An arginine projected from a helix of the target, offering a charged tip for polar partners and a long stem for nonpolar ones. The target was an Immunity protein 35 domain-containing protein from Amycolatopsis sp. CA-230715, and the binder was a nanobody, numbered here sequentially along its chain. Every structure and binding effect that follows was computed, not measured.

Target sequence: MLIEKCSRYYRDTLTDFTEGTRMTTEELDDLARAAVDNKPRMFSIYGTLRRYPEEPVIGWGMEFPDGDGTIFRFLGSSGIHTSESPERVFKLQQVIADVDFTWL

Starting nanobody: QVQLVESGGRLVQTGGSLRLSCAASGDTDSILAVGWFRQAPGKEREFVAAIGWSGGNTYYADSVAGRFTISRDNAKNTVALQMNSLKPEDTAIYYCAALRGYPGDDGFDYWGQGTQVTVSS

Here is the predicted structure of the unmutated complex.
């Protein structure tokens, strides 16, 4: 499969990725389809912080396929949080906040 | 500023128990949660457990759920990790860490020095 081929190519030859072999039109079409088929899933976490319940808590994230990780950003934060999973982000927020989770 | 100091790490046998402690000082009113993390040689640091500083809500990694208990002593600004049914794969340096961020902060900002736990076969 083209994705397996690309992944193995990176793992096996990353430092040697210099020969300039041009991808065919078919390979580029397969790559474009793979980009659509492997897009991350988006989600939101939202609610209130228990210590300051008048303050909203809201953020958005993406889960990358095949266990490749999760990113998340709170509204107003300058940083992006990384995590193993959306469940980890959600459960950690439940330690300090009354929040809900939704897939988008 | 928040300072965290871990204690209690030592050598124990498989199946044994151990209690770690994390003492917090400084601006402890700013803490929202405390967590325990661990790092084995050659591996990335991994989450173990977390507890809310005021509410007592807890969360555990699947690998320790049912064996480890995190608790807070409200009177002493300490957090403890009771570790039961210890396995060799629990061998690591254990760190406590504080989350003091308001909704825009999503990580643990303050870390202790770590305490070594070694579980022998």
């Amino acid at each position: 499969m083209l994705i397996e081929k690309c992944s193995r190519y990176y793992r096996d030859t990353l430092t040697d990725f210099t020969e300039g072999t041009r991808m065919t039109t078919e390979e580029l079409d397969d790559l474009a389809r793979a980009a659509v088929d492997n897009k991350p899933r988006m989600f939101s976490i939202y609610g209130t912080l228990r210590r300051y319940p008048e303050e909203p808590v809201i953020g958005w994230g993406m889960e990358f396929p095949d266990g490749d990780g999760t990113i998340f950003r709170f509204l107003g934060s300058s940083g992006i949080h990384t995590s193993e999973s959306p469940e980890r982000v959600f459960k950690l927020q439940q330690v300090i906040a009354d929040v809900d989770f939704t897939w988008l | 500023q928040v300072q965290l100091v871990e204690s209690g790490g030592r050598l124990v046998q498989t199946g044994g128990s151990l209690r770690l402690s994390c003492a917090a000082s400084g601006d402890t009113d700013s803490i929202l949660a405390v967590g325990w993390f661990r790092q084995a040689p050659g591996k990335e640091r991994e989450f173990v457990a977390a507890i809310g500083w005021s509410g007592g809500n807890t969360y555990y990694a699947d690998s320790v759920a049912g064996r480890f208990t995190i608790s807070r002593d409200n009177a002493k600004n300490t957090v403890a990790l009771q570790m039961n049914s210890l396995k060799p794969e629990d061998t690591a340096i254990y760190y406590c860490a504080a989350l003091r961020g308001y909704p825009g902060d999503d990580g643990f900002d303050y870390w202790g020095q770590g305490t070594q736990v070694t579980v022998s076969s």

That arginine was Arg88, and the nanobody's Phe47 and Tyr59 rested against it and neighboring Leu92. CDR1 met the target's loop residue Arg51, while CDR3 reached Phe74 and His81 on its strands.

The first candidate combined Leu32Asn in CDR1, Gly52Ser in CDR2 and Gly104Phe in CDR3, and it ranked better. Asn32 traded nonpolar contact with the target's Arg51 and Ile96 for a hydrogen bond to Arg51, and Ser52 settled against Val95. Where glycine had offered almost nothing, Phe104 met Phe72, Phe74, His81 and Gln93, a largely aromatic patch suited to a ring. The pose shifted, and this became the working design.

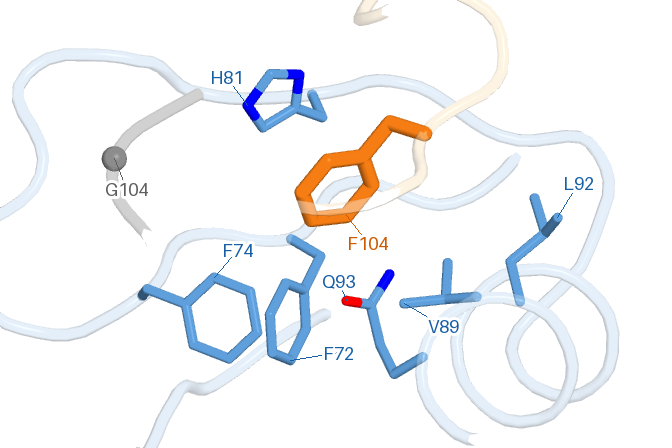
Gly104Phe near the target's Phe72, Phe74 and His81, with the old binder laid onto the new pose (old residue gray, new orange, target blue). In every panel, a dashed line is a polar contact in that particular model; the text follows the consensus of the predictions, so the two can differ.

Ile51Val and Tyr59Phe in CDR2, with Asp105Trp and Asp106Tyr in CDR3, scored far below the working design. No reliable pose emerged. The substitutions removed groups that had bonded to the target: the Tyr59 hydroxyl and Asp105 carboxylate at Arg88, and Asp106 at His81. Those polar links may have mattered collectively.

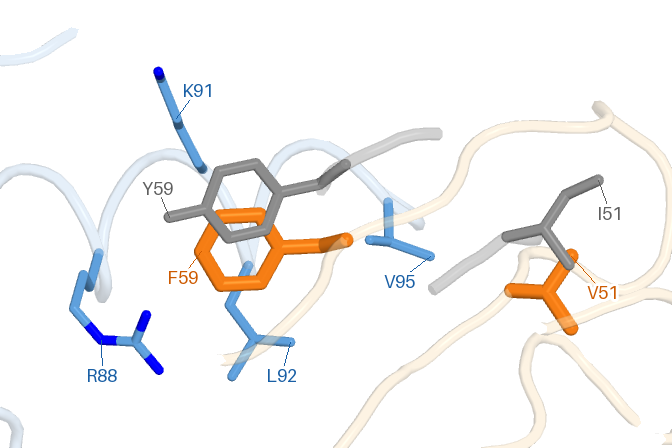
Tyr59Phe and Ile51Val, with the target's Arg88, Lys91, Leu92 and Val95.

Reverting Asn32Leu and Ser52Gly was predicted to weaken binding. Leu32 again lay against the target's Arg51 and Ile96 without the hydrogen bond, and Gly52 only grazed Val95. Since Phe104 remained, the Asn32 and Ser52 pair evidently contributed something of its own.

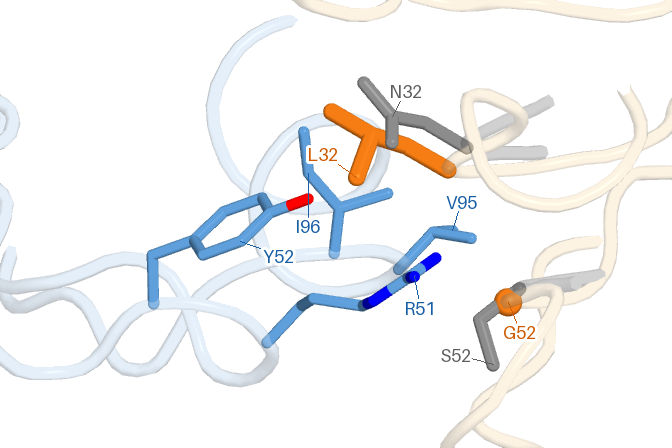
Asn32Leu and Ser52Gly, with the target's Arg51, Val95 and Ile96.

Next came Gly55Ser in CDR2 with Leu99Ile and Pro103Ala in CDR3, which the calculation strongly disfavored. The complex could not be placed with confidence. Of the replaced residues, only Pro103 had steadily touched the target, at Leu92, Gln93 and Ile96. Altered loop shape was a possible cause, but the contacts could not settle it.

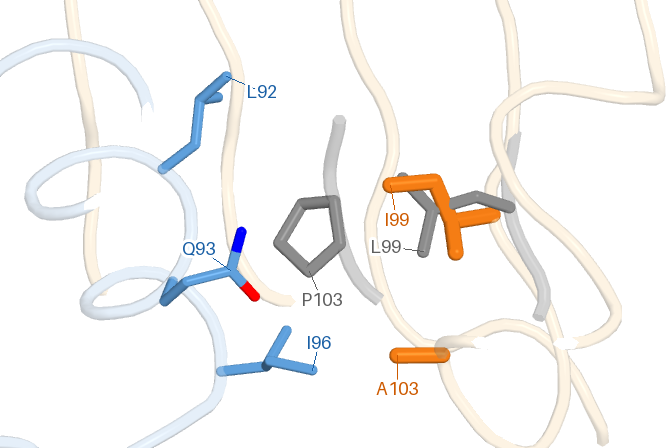
Pro103Ala and Leu99Ile laid onto the earlier pose, near the target's Leu92, Gln93 and Ile96.

Ala50Gly in CDR2 and Gly101Ser in CDR3 ranked far worse. Ala50 had brushed the target's Leu92 and Val95, which glycine no longer did, and Ser101 made only glancing contacts. The pose moved, and Tyr59 lost its hold on Arg88. These small residues may have helped position their neighbors.

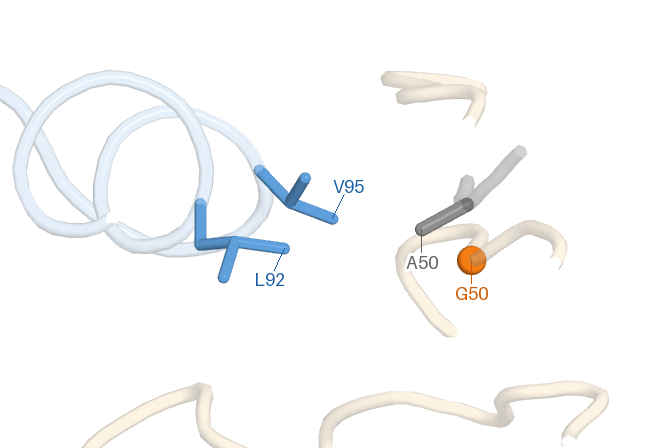
Ala50Gly, with the target's Leu92 and Val95.

With Asp29Pro in CDR1 and Arg100Thr and Pro103Ala in CDR3, the ranking stayed about level. Pro29 kept the backbone hydrogen bond to the target's Arg51, and position 100 remained out of steady contact. Ala103 preserved proline's contacts, including the backbone bond to Gln93, so alanine alone seemed unlikely to explain the earlier loss of pose. The working design stood.

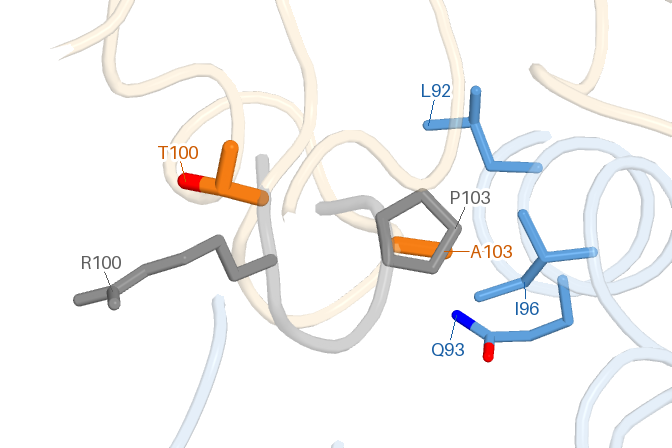
Pro103Ala and Arg100Thr, with the target's Leu92, Gln93 and Ile96.

Asp105Glu and Asp109Glu, both in CDR3, were predicted to strengthen binding. Glu105 kept the salt bridge to the target's Arg88, and its longer chain also lay along that residue, although the binder's Phe47 lost contact there. Glu109 had no steady partner, making position 105 the likelier, though unproven, source of the gain. Both were carried forward.

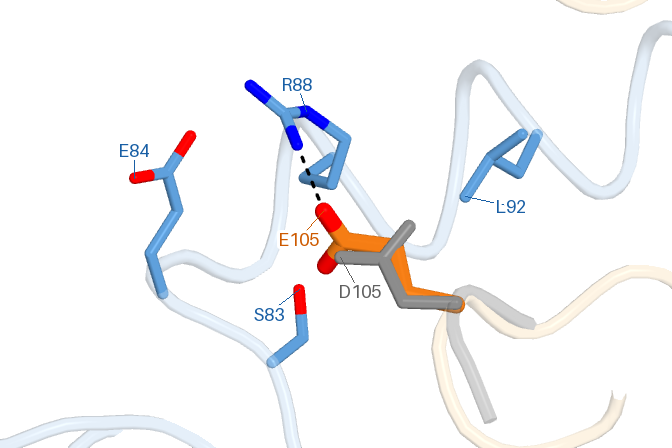
Asp105Glu, with the target's Ser83, Glu84 and Arg88.

A candidate bearing Ser52Ile and Asn57Met in CDR2 and Pro103Tyr in CDR3 was far less likely to bind, by the model. It yielded no trustworthy pose. Methionine could not reproduce Asn57's hydrogen bond to the target's Arg50, and the larger residues at 52 and 103 may have crowded the helix around Val95 and Leu92.

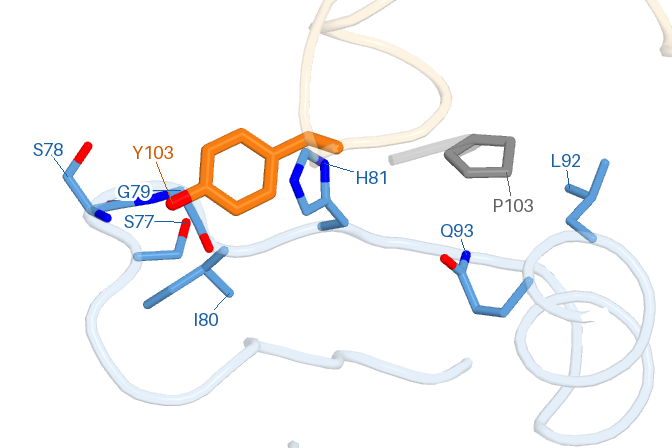
Pro103Tyr laid onto the earlier pose, with the target's His81, Leu92 and Gln93.

Asn32Leu, Phe104Gly and Glu105Phe together scored below the working design. Leu32 leaned on the target's Ile96, but Gly104 left the aromatic patch, and Phe105 gave up the Arg88 salt bridge while only skimming Phe74 and Gln93. In the shifted pose, a ring one position along apparently made a poor replacement.

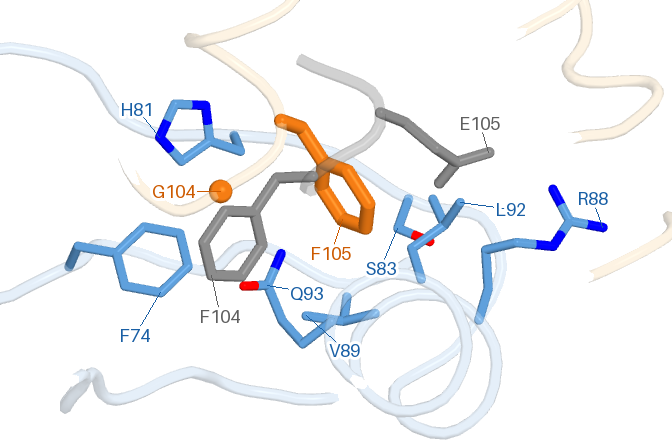
Glu105Phe and Phe104Gly near the target's Phe74, His81 and Arg88, with the old binder laid onto the new pose.

Ile51Phe and Ser52Tyr in CDR2, joined by Gly101Ala and Tyr102Phe in CDR3, ranked far worse. No dependable pose was found. The binder's Ile51 and Ser52 had sat by the target's Val95, where rings may have been too bulky. Tyr102, which had lain against Leu49, Val57 and Phe74, also lost its hydroxyl, so the cause remained uncertain.

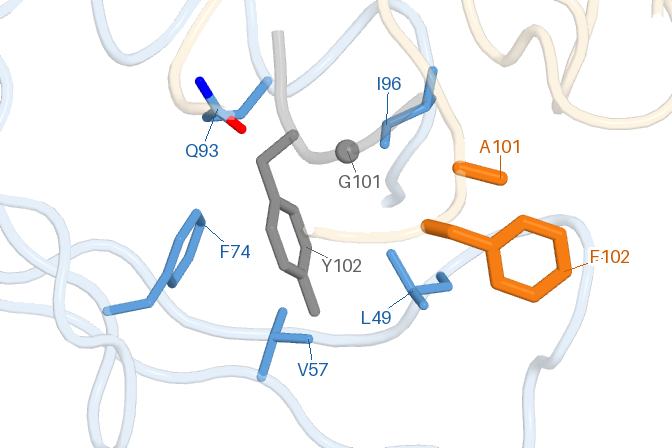
Tyr102Phe and Gly101Ala laid onto the earlier pose, near the target's Leu49, Val57, Phe74 and Ile96.

Asp29Pro, Arg100Thr and Pro103Ala returned, now with Leu99Val in CDR3, and the calculation favored the set. The backbones of Pro29, Ser30 and Ile31 hydrogen-bonded to the target's Arg51, and Asn32 met Ile96. Ala103 stayed on the helix, while Val99 and Thr100 had no steady contacts. Proline may have steadied CDR1, but the earlier neutral result suggested a dependence on Val99 or the new glutamates. This became the working design.

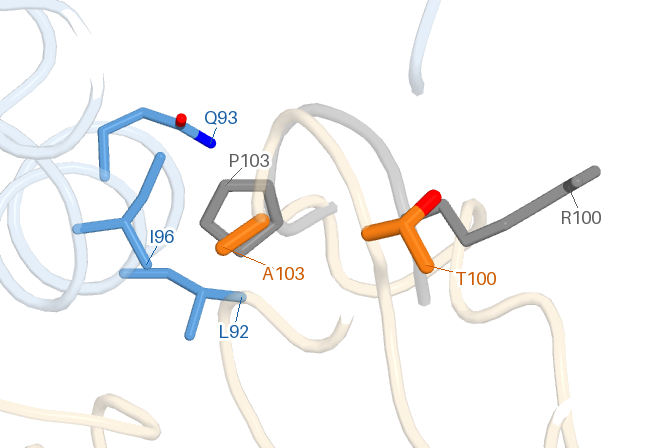
Pro103Ala and Arg100Thr, with the target's Leu92, Gln93 and Ile96.

Pro29Phe and Phe104Leu left predicted binding essentially unchanged. The backbone bond from position 29 to the target's Arg51 survived, and Leu104 still covered Phe74 and His81, though not Phe72 or Gln93. A nonaromatic hydrophobe thus seemed tolerable here, but neither substitution was kept.

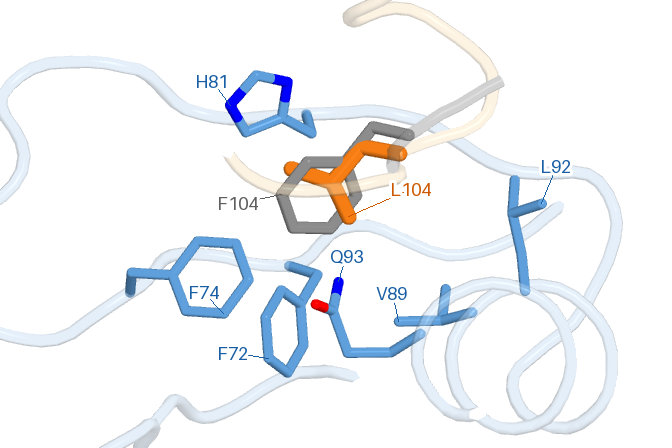
Phe104Leu, with the target's Phe72, Phe74, His81 and Gln93.

The combination of Ile51Asn, Thr100Tyr, Ala103Gly and Phe104Tyr scored far below the working design. Gly103 kept its backbone bond to the target's Gln93 but lost Leu92 and Ile96. Tyr104 gained hydrogen bonds to Ser77 and His81 while leaving Phe72 and Gln93. The binder's positions 51 and 100 showed no contact changes. The new polar bonds apparently could not offset lost packing or disruption within the nanobody.

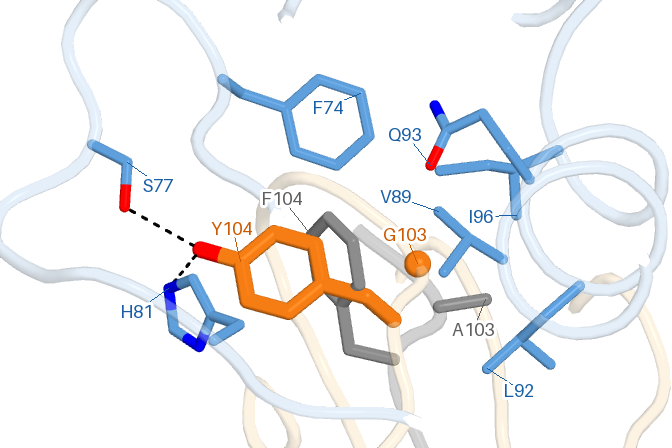
Phe104Tyr and Ala103Gly, with the target's Phe74, Ser77, His81, Leu92 and Ile96.

Ile31Leu in CDR1 with Ala103Lys was predicted to weaken binding sharply. Leu31 retained the backbone bond to the target's Arg51, but Lys103 left the helix and merely grazed Leu75. The binder's Tyr102 lost Val57 and Phe74, and Phe104 lost Phe72. A long, charged side chain probably did not fit the nonpolar spot alanine had occupied.

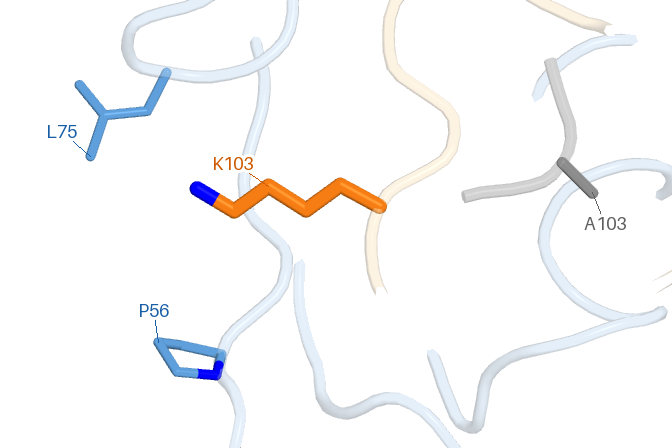
Ala103Lys near the target's Pro56 and Leu75, with the old binder laid onto the new pose.

Asn32Leu, Ala103Pro, Phe104Gly and Glu105Asp were heavily disfavored by the calculation. Leu32 touched the target's Arg51 and Ile96, but the pose shifted: Pro103 moved to Phe74 and His81, Gly104 offered just a backbone bond to His81, and Asp105 lost Arg88. Leu32, Pro103 and Asp105 had all coexisted with Phe104 in a milder setback, which cast suspicion on the missing ring.

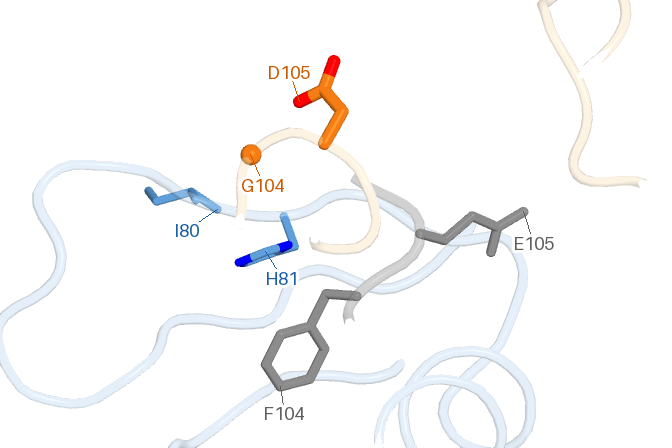
Phe104Gly and Glu105Asp near the target's Ile80 and His81, with the old binder laid onto the new pose.

Pro29Ser, Tyr102Phe, Ala103Gly and Phe104Gly made a candidate much less likely to bind, by the model. Ser29 preserved the backbone bond to the target's Arg51, but Phe102 had no steady contact, the glycines only brushed His81, and Glu105 lost its salt bridge. Adjacent glycines plausibly loosened CDR3 as well as stripping its packing surface.

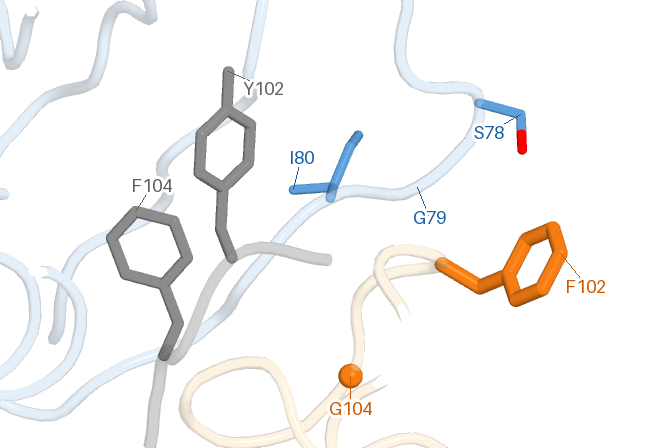
Tyr102Phe and Phe104Gly near the target's Ser78, Gly79 and Ile80, with the old binder laid onto the new pose.

The best design overall was therefore the eleventh candidate, carrying Asp29Pro, Leu32Asn, Gly52Ser, Leu99Val, Arg100Thr, Pro103Ala, Gly104Phe, Asp105Glu and Asp109Glu. It ranked far better than the start, with a moderately confident predicted interface.

Final nanobody: QVQLVESGGRLVQTGGSLRLSCAASGDTPSINAVGWFRQAPGKEREFVAAISWSGGNTYYADSVAGRFTISRDNAKNTVALQMNSLKPEDTAIYYCAAVTGYAFEDGFEYWGQGTQVTVSS

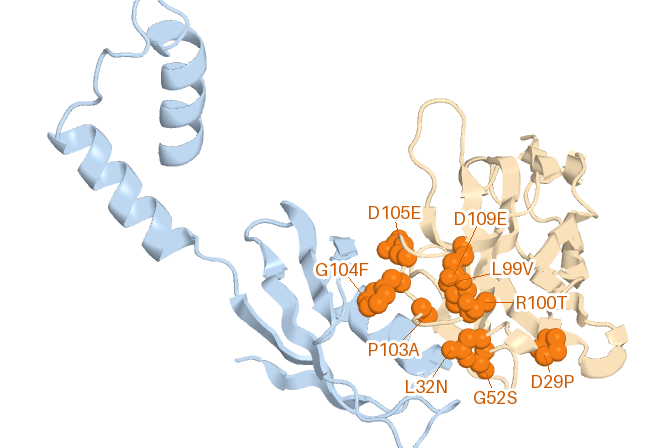
The final complex, with the target pale blue, the binder pale orange and side chains that differ from the start as orange spheres.

For this target, the predictions favored an interface led by CDR3: tyrosine at 102 against the target's Leu49, Val57 and Phe74, alanine or proline at 103 against Leu92 and Ile96, and a large hydrophobe at 104 over Phe74 and His81. Polar partners completed it, with the binder's Glu105 and Tyr59 engaging Arg88, Asp106 engaging His81, and Asn57 engaging Arg50. The CDR1 backbone held the target's Arg51 and tolerated varied side chains at 29, while Asn32 and Ser52 were favored as a pair.

Although substitutions were always tested in groups, the predictions argued against glycine, lysine or tyrosine at 103, glycine at 104, bulk at 52, and trading the acids at 105 and 106 for aromatic rings.